# Mutating a nanobody against an Aeromonas LSM domain protein

The target is an LSM domain-containing protein from Aeromonas, and the sequence used here may be just one domain of it. The binding site runs across several of its strands and takes in nearby loop residues, including the C-terminal tail.

Target sequence: MASEHEIRSMIGKRVMLEKKSGAKFFGTLLSFQKERNRVTLGNLTIINKSGGITSTTEKRYFNADSKITPEIA

Starting binder, a nanobody of 116 residues: QVQLQESGGGLVQAGGSLRLSCVASGRSLSDYVVVWFRQAPGKERKFVAAIYRGNTDYAESVKGRFTISRDNAKNTVHLQMNSLKPEDTAVYYCHSMGPEIFRGYWGKGTQVTVSS

In silico complex, binder last:
């Protein structure tokens, strides 16, 4: 799990968020709301466990305790 | 290390077509997620289309008009853009991402301008 400092350092950057189901969410980290333990991602590409792709420009909220990985250059 | 180069942009009249290419060097794109994003002046970079292992998805605003495809022999991903509208005007970027280790690569972008 990323710390508060690590999450805030990723705001504005592309991240991969992984749920326990194995679904992967690639998006722009838009904000972090510590009080709600919540991050907001936008411009998502979603790869489900079976390899299917779904994408959206709508913002979505996720638990900040999710596994969040910054894009490595 | 992967390097991406977009090409195929230009000036076209509304209703016209363009075919963008994203050529990779260094490693094969076959196991990468490849996404086209676009960015209009003064606006955020936005999703257009994605391809992964033969699966595709599109932004609602381009469905039925744009087609993403991959040519593994040339290590290239294409975006066929038909029935272009002025609102499609933007710099188009190719982005590749590894799904196991999030290592991402960006191209420099190619300008598409659709005049009325």
């Amino acid at each position: 799990m990323a710390s508060e400092h690590e999450i805030r350092s990723m705001i504005g950057k592309r991240v991969m968020l992984e749920k326990k189901s194995g679904a992967k969410f690639f998006g722009t980290l838009l904000s972090f709301q510590k009080e709600r333990n919540r991050v907001t991602l936008g411009n998502l590409t979603i790869i489900n466990k079976s390899g299917g792709i779904t994408s959206t420009t709508e913002k979505r909220y996720f638990n900040a305790d999710s596994k969040i990985t910054p894009e490595i250059a | 290390q992967v390097q991406l180069q977009e090409s195929g942009g230009g000036l076209v009249q509304a209703g016209g077509s363009l075919r963008l290419s994203c050529v990779a060097s260094g490693r094969s794109l076959s196991d990468y997620v490849v996404v086209w994003f676009r960015q209009a002046p003064g606006k955020e970079r936005k999703f257009v289309a994605a391809i992964y292992r033969g699966n595709t998805d599109y932004a609602e605003s381009v469905k039925g008009r744009f087609t993403i495809s991959r040519d593994n022999a040339k290590n290239t991903v294409h975006l066929q853009m038909n029935s272009l509208k002025p609102e499609d005007t933007a710099v188009y970027y190719c982005h590749s991402m590894g799904p196991e280790i999030f290592r991402g690569y960006w191209g420099k972008g190619t300008q598409v301008t659709v005049s009325s």

Every structure and binding change here is a computer prediction, not a measurement. Each mutant is made from the best design so far and compared with it. All mutations are in the nanobody, whose binding loops are called CDR1, CDR2 and CDR3. Residues are numbered sequentially along each chain.

## F102→I

The F102→I mutant's predicted affinity for the target stays about level, so F102 remains. This CDR3 ring lies against target R14, V15, M16, F26, T69, P70 and E71. Isoleucine reaches only M16, T69 and E71, but it preserves the backbone hydrogen bond to target I72. That bond and some hydrophobic contact may be enough here.

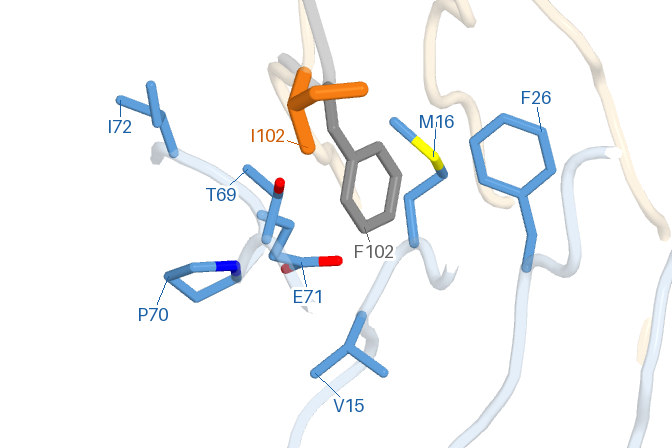
F102→I near target M16, F26, E71 and I72, with the old side chain in gray, the new one in orange and target residues in blue. Throughout, dashed lines are the polar contacts of just the one model drawn; the description keeps to bonds found in a majority of the models.

## P99→V

After P99→V, predicted affinity is higher, and this becomes the best design so far. Both residues hydrogen-bond to target K24 through the CDR3 backbone, but valine also rests against that lysine. Elsewhere, binder A50 meets target I53. The added packing plausibly accounts for the gain.

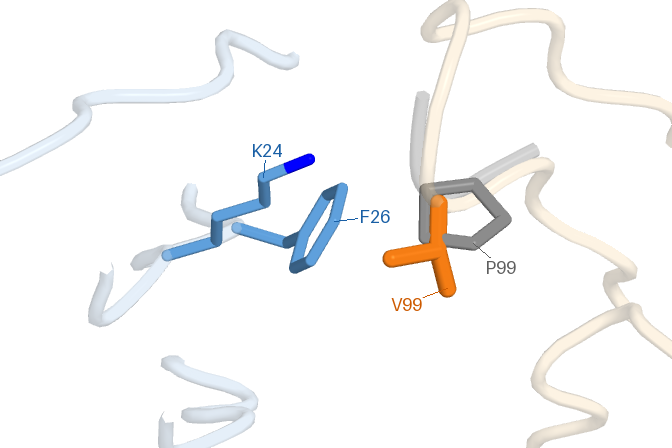
P99→V beside target K24 and F26.

## E100→D

The modeled complex suggests that E100→D leaves binding about the same, and it is not kept. The CDR3 glutamate only grazes target K24, whereas the shorter aspartate forms a salt bridge with it. A new charge pair need not pay off, perhaps because both partners must give up some contact with water.

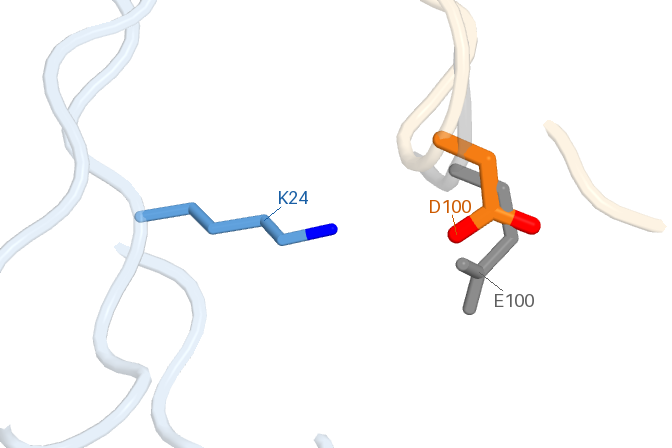
E100→D beside target K24.

## V99→E

There is reason to expect that V99→E makes binding weaker, so valine stays. The mutant cannot be placed reliably on the target, which leaves its contacts unknown. Glutamate might seem a natural partner for target K24, but valine's nonpolar packing against that residue may be worth more.

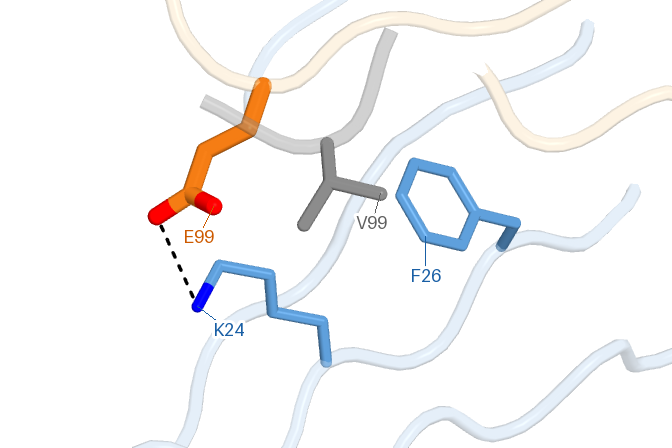
V99→E with target K24 and F26.

## V99→W

V99→W is predicted to weaken binding, and it is dropped. Tryptophan keeps contact with target K24 and spreads onto M16, F26 and I47, while binder F102 loses target R14. The large ring may crowd a surface that F102 already uses.

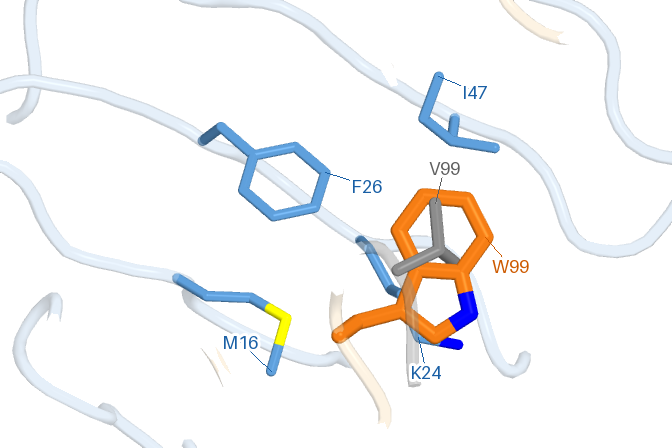
V99→W among target M16, K24, F26 and I47.

## I101→T

I101→T is expected to leave binding much as it is, so isoleucine stays. This CDR3 side chain only brushes target I72, and threonine has no consistent partner. Nearby gains and losses may cancel: binder H95 and M97 pack against target E71, for example, while binder V99 loses its hydrogen bond to target K24.

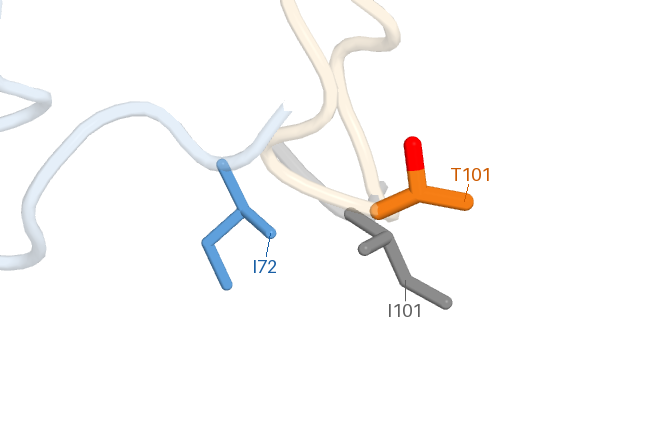
I101→T near target I72.

## M97→R

The M97→R mutant's predicted affinity falls, and methionine is retained. From CDR3, it lies against target F26 and T45. The mutant yields no dependable structure of the complex, but a charged group plausibly suits this largely nonpolar patch less well.

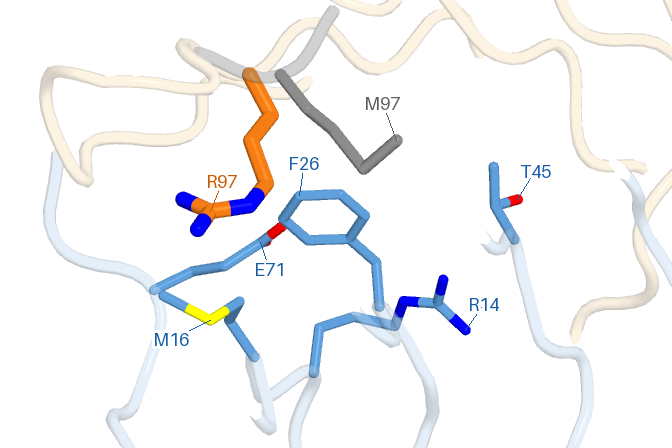
M97→R with target R14, M16, F26, T45 and E71.

## G104→E

After G104→E, computed affinity is higher, and the mutation carries forward. Glycine offers a backbone hydrogen bond from CDR3 to target I72. Glutamate instead packs against target R14 and E71, forming a salt bridge with the first and a backbone hydrogen bond to the second. These gains seem to outweigh the nearby negative charge of E71 and the loss of hydrogen bonds from binder R45, H95 and V99.

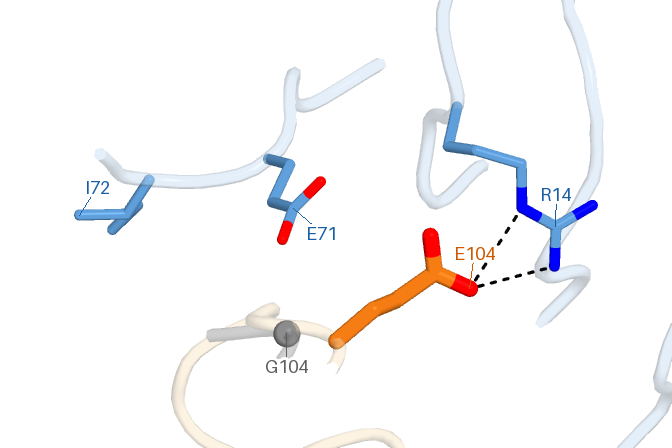
G104→E beside target R14, E71 and I72.

## Y52→P

Modeling suggests that Y52→P loosens binding greatly, and it is discarded. The CDR2 tyrosine covers target I47 and I53, a good hydrophobic match for its ring. The mutant's placement is uncertain, but proline removes that ring and restricts the backbone, and either could be costly.

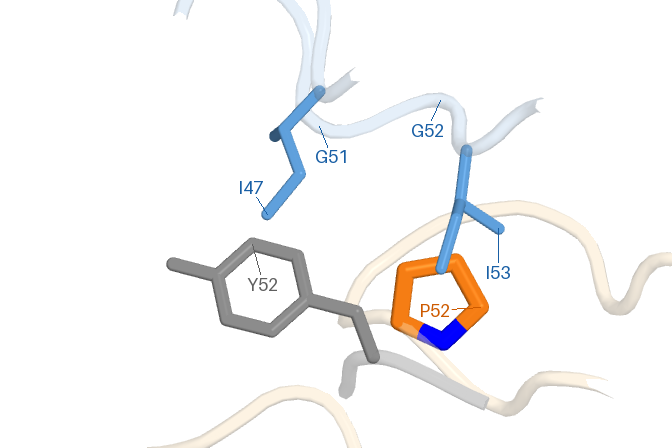
Y52→P laid onto the earlier design's pose, with target I47, G51, G52 and I53.

## R103→K

There is reason to expect stronger binding from R103→K, which joins the design. The CDR3 arginine touches target I72 and hydrogen-bonds to the backbone of target A73. Lysine keeps the I72 contact and trades the hydrogen bond for a salt bridge with target E71. Its charge may also ease the repulsion between that glutamate and binder E104.

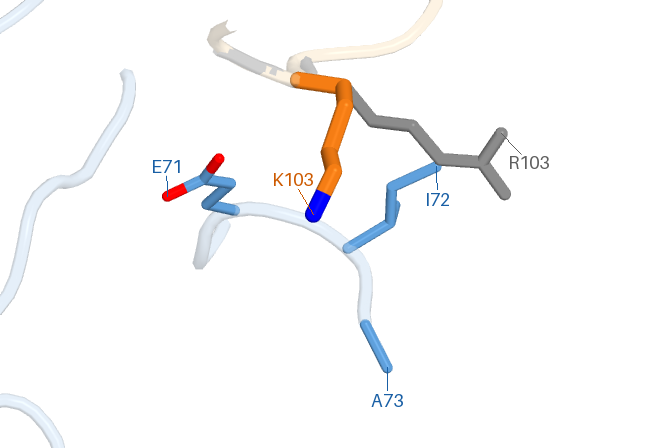
R103→K beside target E71, I72 and A73.

## D57→R

The predicted effect of D57→R is stronger binding, making this the best design so far. In CDR2, aspartate contacts target I53 and T54 and hydrogen-bonds to the backbone of target S55. Arginine concentrates on I53, lying against it and bonding to its backbone, while binder Y52 gains target G51. A long nonpolar stem with a hydrogen-bonding tip appears to suit this strand.

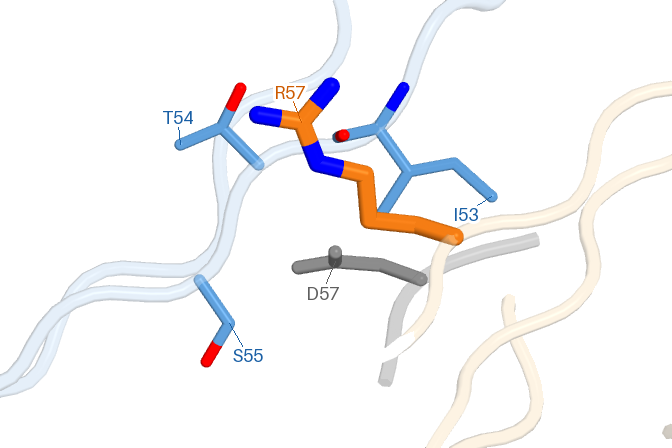
D57→R along target I53, T54 and S55.

## A50→V

A50→V is expected to weaken binding sharply, so alanine stays. Either residue touches target I53 from CDR2, but with valine, binder Y52 and N55 both lose their packing against target G51. The extra bulk may nudge the loop out of place, although the contact changes look modest for so large a drop.

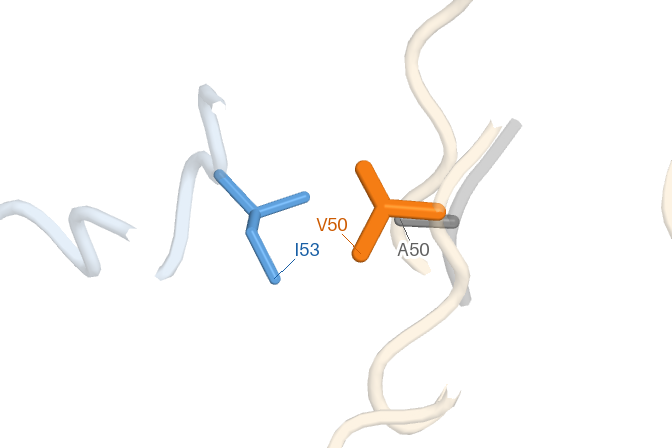
A50→V against target I53.

## N55→H + K103→E

The N55→H + K103→E mutant's modeled affinity decreases, and neither mutation is kept. In CDR2, histidine moves the hydrogen bond from the backbone of target G51 to that of S50 and touches target G51, G52 and I53. In CDR3, glutamate gives up lysine's salt bridge and hardly reaches target E71. The charge reversal is a plausible cause, but the two effects cannot be separated.

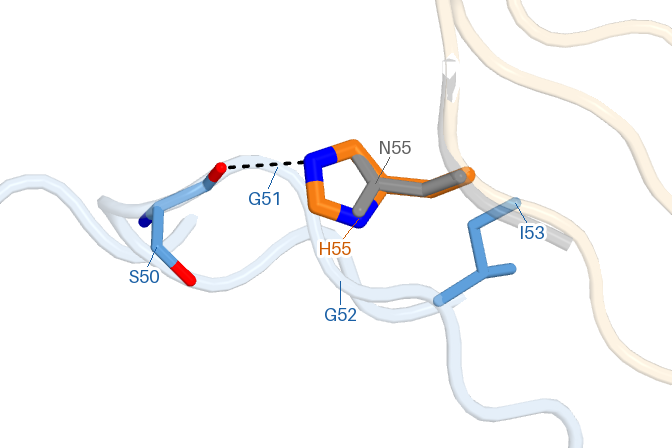
N55→H beside target S50, G51, G52 and I53.

## Y52→L

After Y52→L, predicted affinity is lower, and tyrosine stays. Its ring spans target I47, G51 and I53, whereas leucine meets target F26 and I47 as the nanobody shifts. Together with the proline result, this suggests that the broad ring helps seat CDR2 in a way that nonpolar character alone does not.

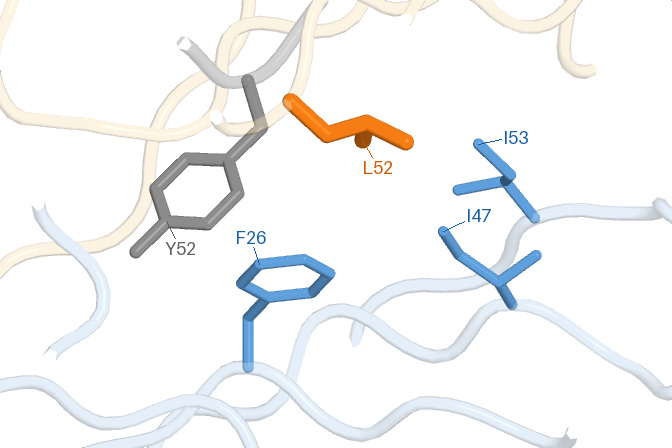
Y52→L with target F26, I47 and I53, the old binder laid onto the new pose.

## I101→W

The modeled complex suggests that I101→W makes binding much looser, and it is set aside. Both side chains touch target I72, so the contacts do not explain the loss. Since the smaller threonine is tolerated in an earlier design, bulk is one possible cause.

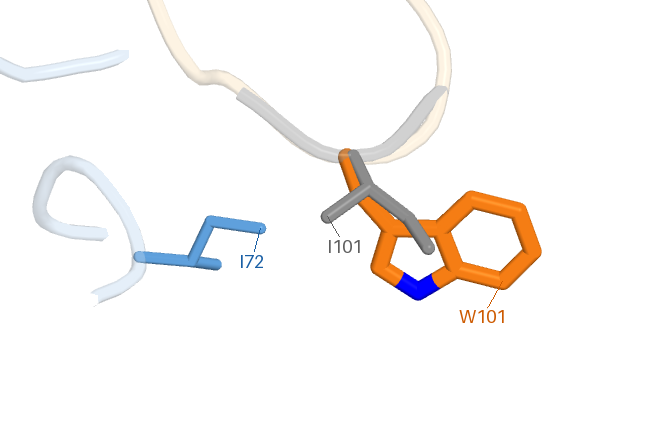
I101→W beside target I72.

## Y32→D + E100→D

There is reason to expect that Y32→D + E100→D strengthens binding, and both mutations carry forward. Position 32 in CDR1 has no lasting target contact before or after. At position 100, glutamate by now forms a salt bridge with target K24, and aspartate does too. The contacts leave the gain unexplained. E100→D alone is neutral in an earlier design, but that different setting cannot settle which mutation matters here.

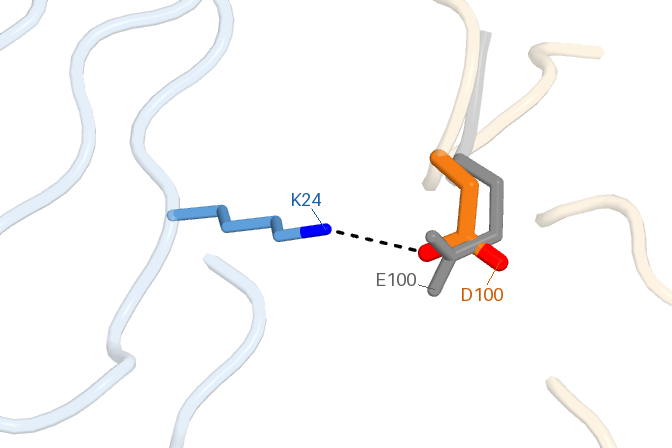
E100→D next to target K24.

## V99→Y

The predicted effect of V99→Y is that binding weakens, so valine is retained. Tyrosine keeps valine's contacts with target K24 and F26, reaches target I47 and adds a backbone hydrogen bond to K24. As with tryptophan, wider contact brings no benefit, which hints that a compact side chain fits this position better.

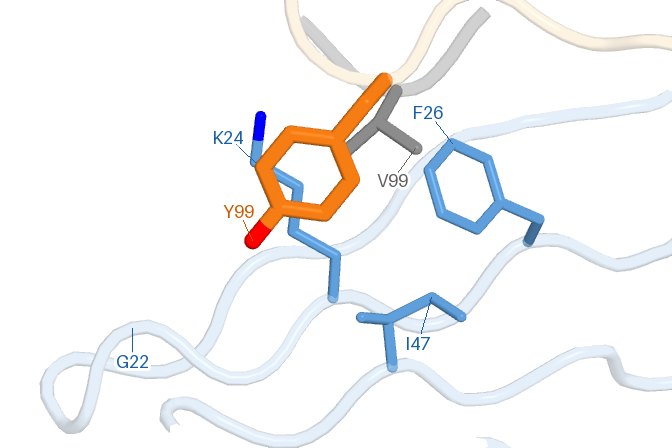
V99→Y among target G22, K24, F26 and I47.

## N55→G + F102→G

N55→G + F102→G is expected to weaken binding greatly, and both are dropped. Position 55 lets go of target G51 and I53. Position 102 leaves the patch around target M16 and F26, and its backbone bonds to target N43 instead of I72 as the nanobody adopts a different pose. Lost packing and floppier loops could both contribute, and neither mutation can be singled out.

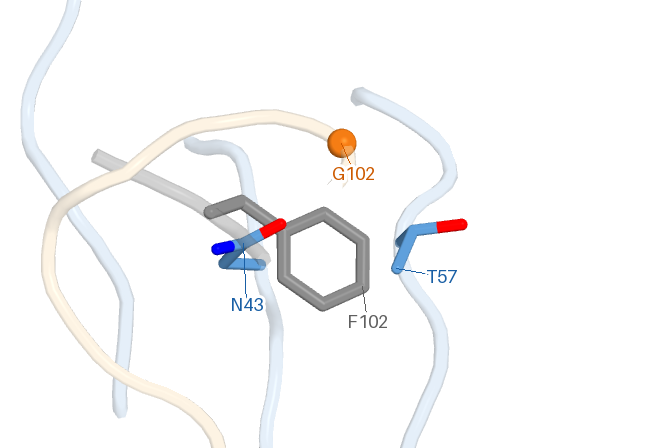
F102→G with target N43 and T57, the old binder laid onto the new pose.

## R57→I

The R57→I mutant's predicted affinity drops steeply, so arginine stays. Isoleucine still lies against target I53, but its side chain cannot hydrogen-bond to the backbone. Aspartate and arginine each make such a bond to this strand, which suggests that the position needs a polar group.

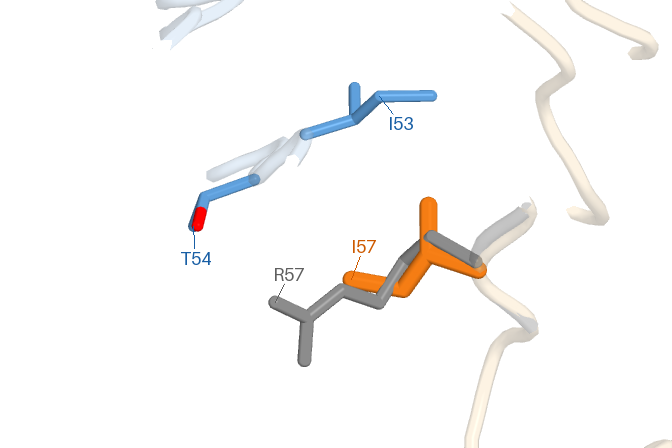
R57→I beside target I53 and T54.

## The final design

The best design overall carries Y32→D + D57→R + P99→V + E100→D + R103→K + G104→E. It is predicted to bind far better than the starting nanobody, and its interface is modeled with confidence.

Final sequence: QVQLQESGGGLVQAGGSLRLSCVASGRSLSDDVVVWFRQAPGKERKFVAAIYRGNTRYAESVKGRFTISRDNAKNTVHLQMNSLKPEDTAVYYCHSMGVDIFKEYWGKGTQVTVSS

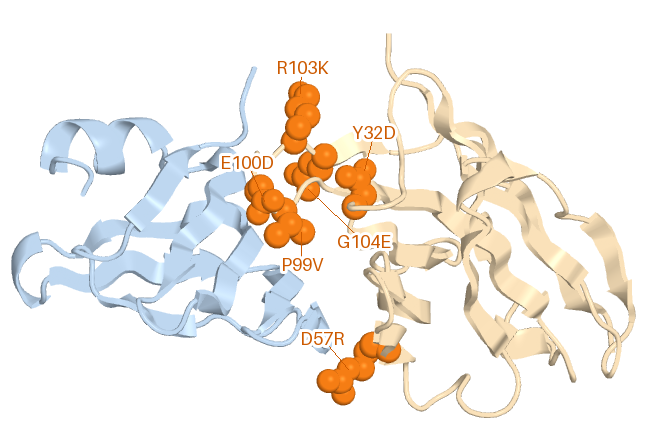
The whole final complex, with the target in pale blue, the binder in pale orange and the side chains that differ from the start as orange spheres.

## What this target wants from a binder

The predictions favor a close fit between CDR2 and the target stretch from I47 to I53. That means a small alanine at binder position 50, a tyrosine ring at 52 and a side chain at 57 that bonds to the target backbone, with arginine the best of those tried. Binder N55 adds a hydrogen bond to target G51, though it is never mutated alone.

In CDR3, they favor nonpolar packing around target F26: methionine at 97, a compact valine at 99 and a hydrophobic residue at 102, where phenylalanine and isoleucine fare alike and both bond through the backbone to target I72. Opposite charges border this patch, with binder K103 meeting target E71 and binder E104 meeting target R14. Either acidic residue at 100 can pair with target K24.

The predictions disfavor extra bulk at binder positions 50 and 101, large rings or glutamate at 99, arginine at 97, proline or leucine at 52, and a purely nonpolar side chain at 57. They also disfavor the paired changes N55→H + K103→E and N55→G + F102→G. Across the site, matching size and polarity appears to matter more than touching as much of the target as possible.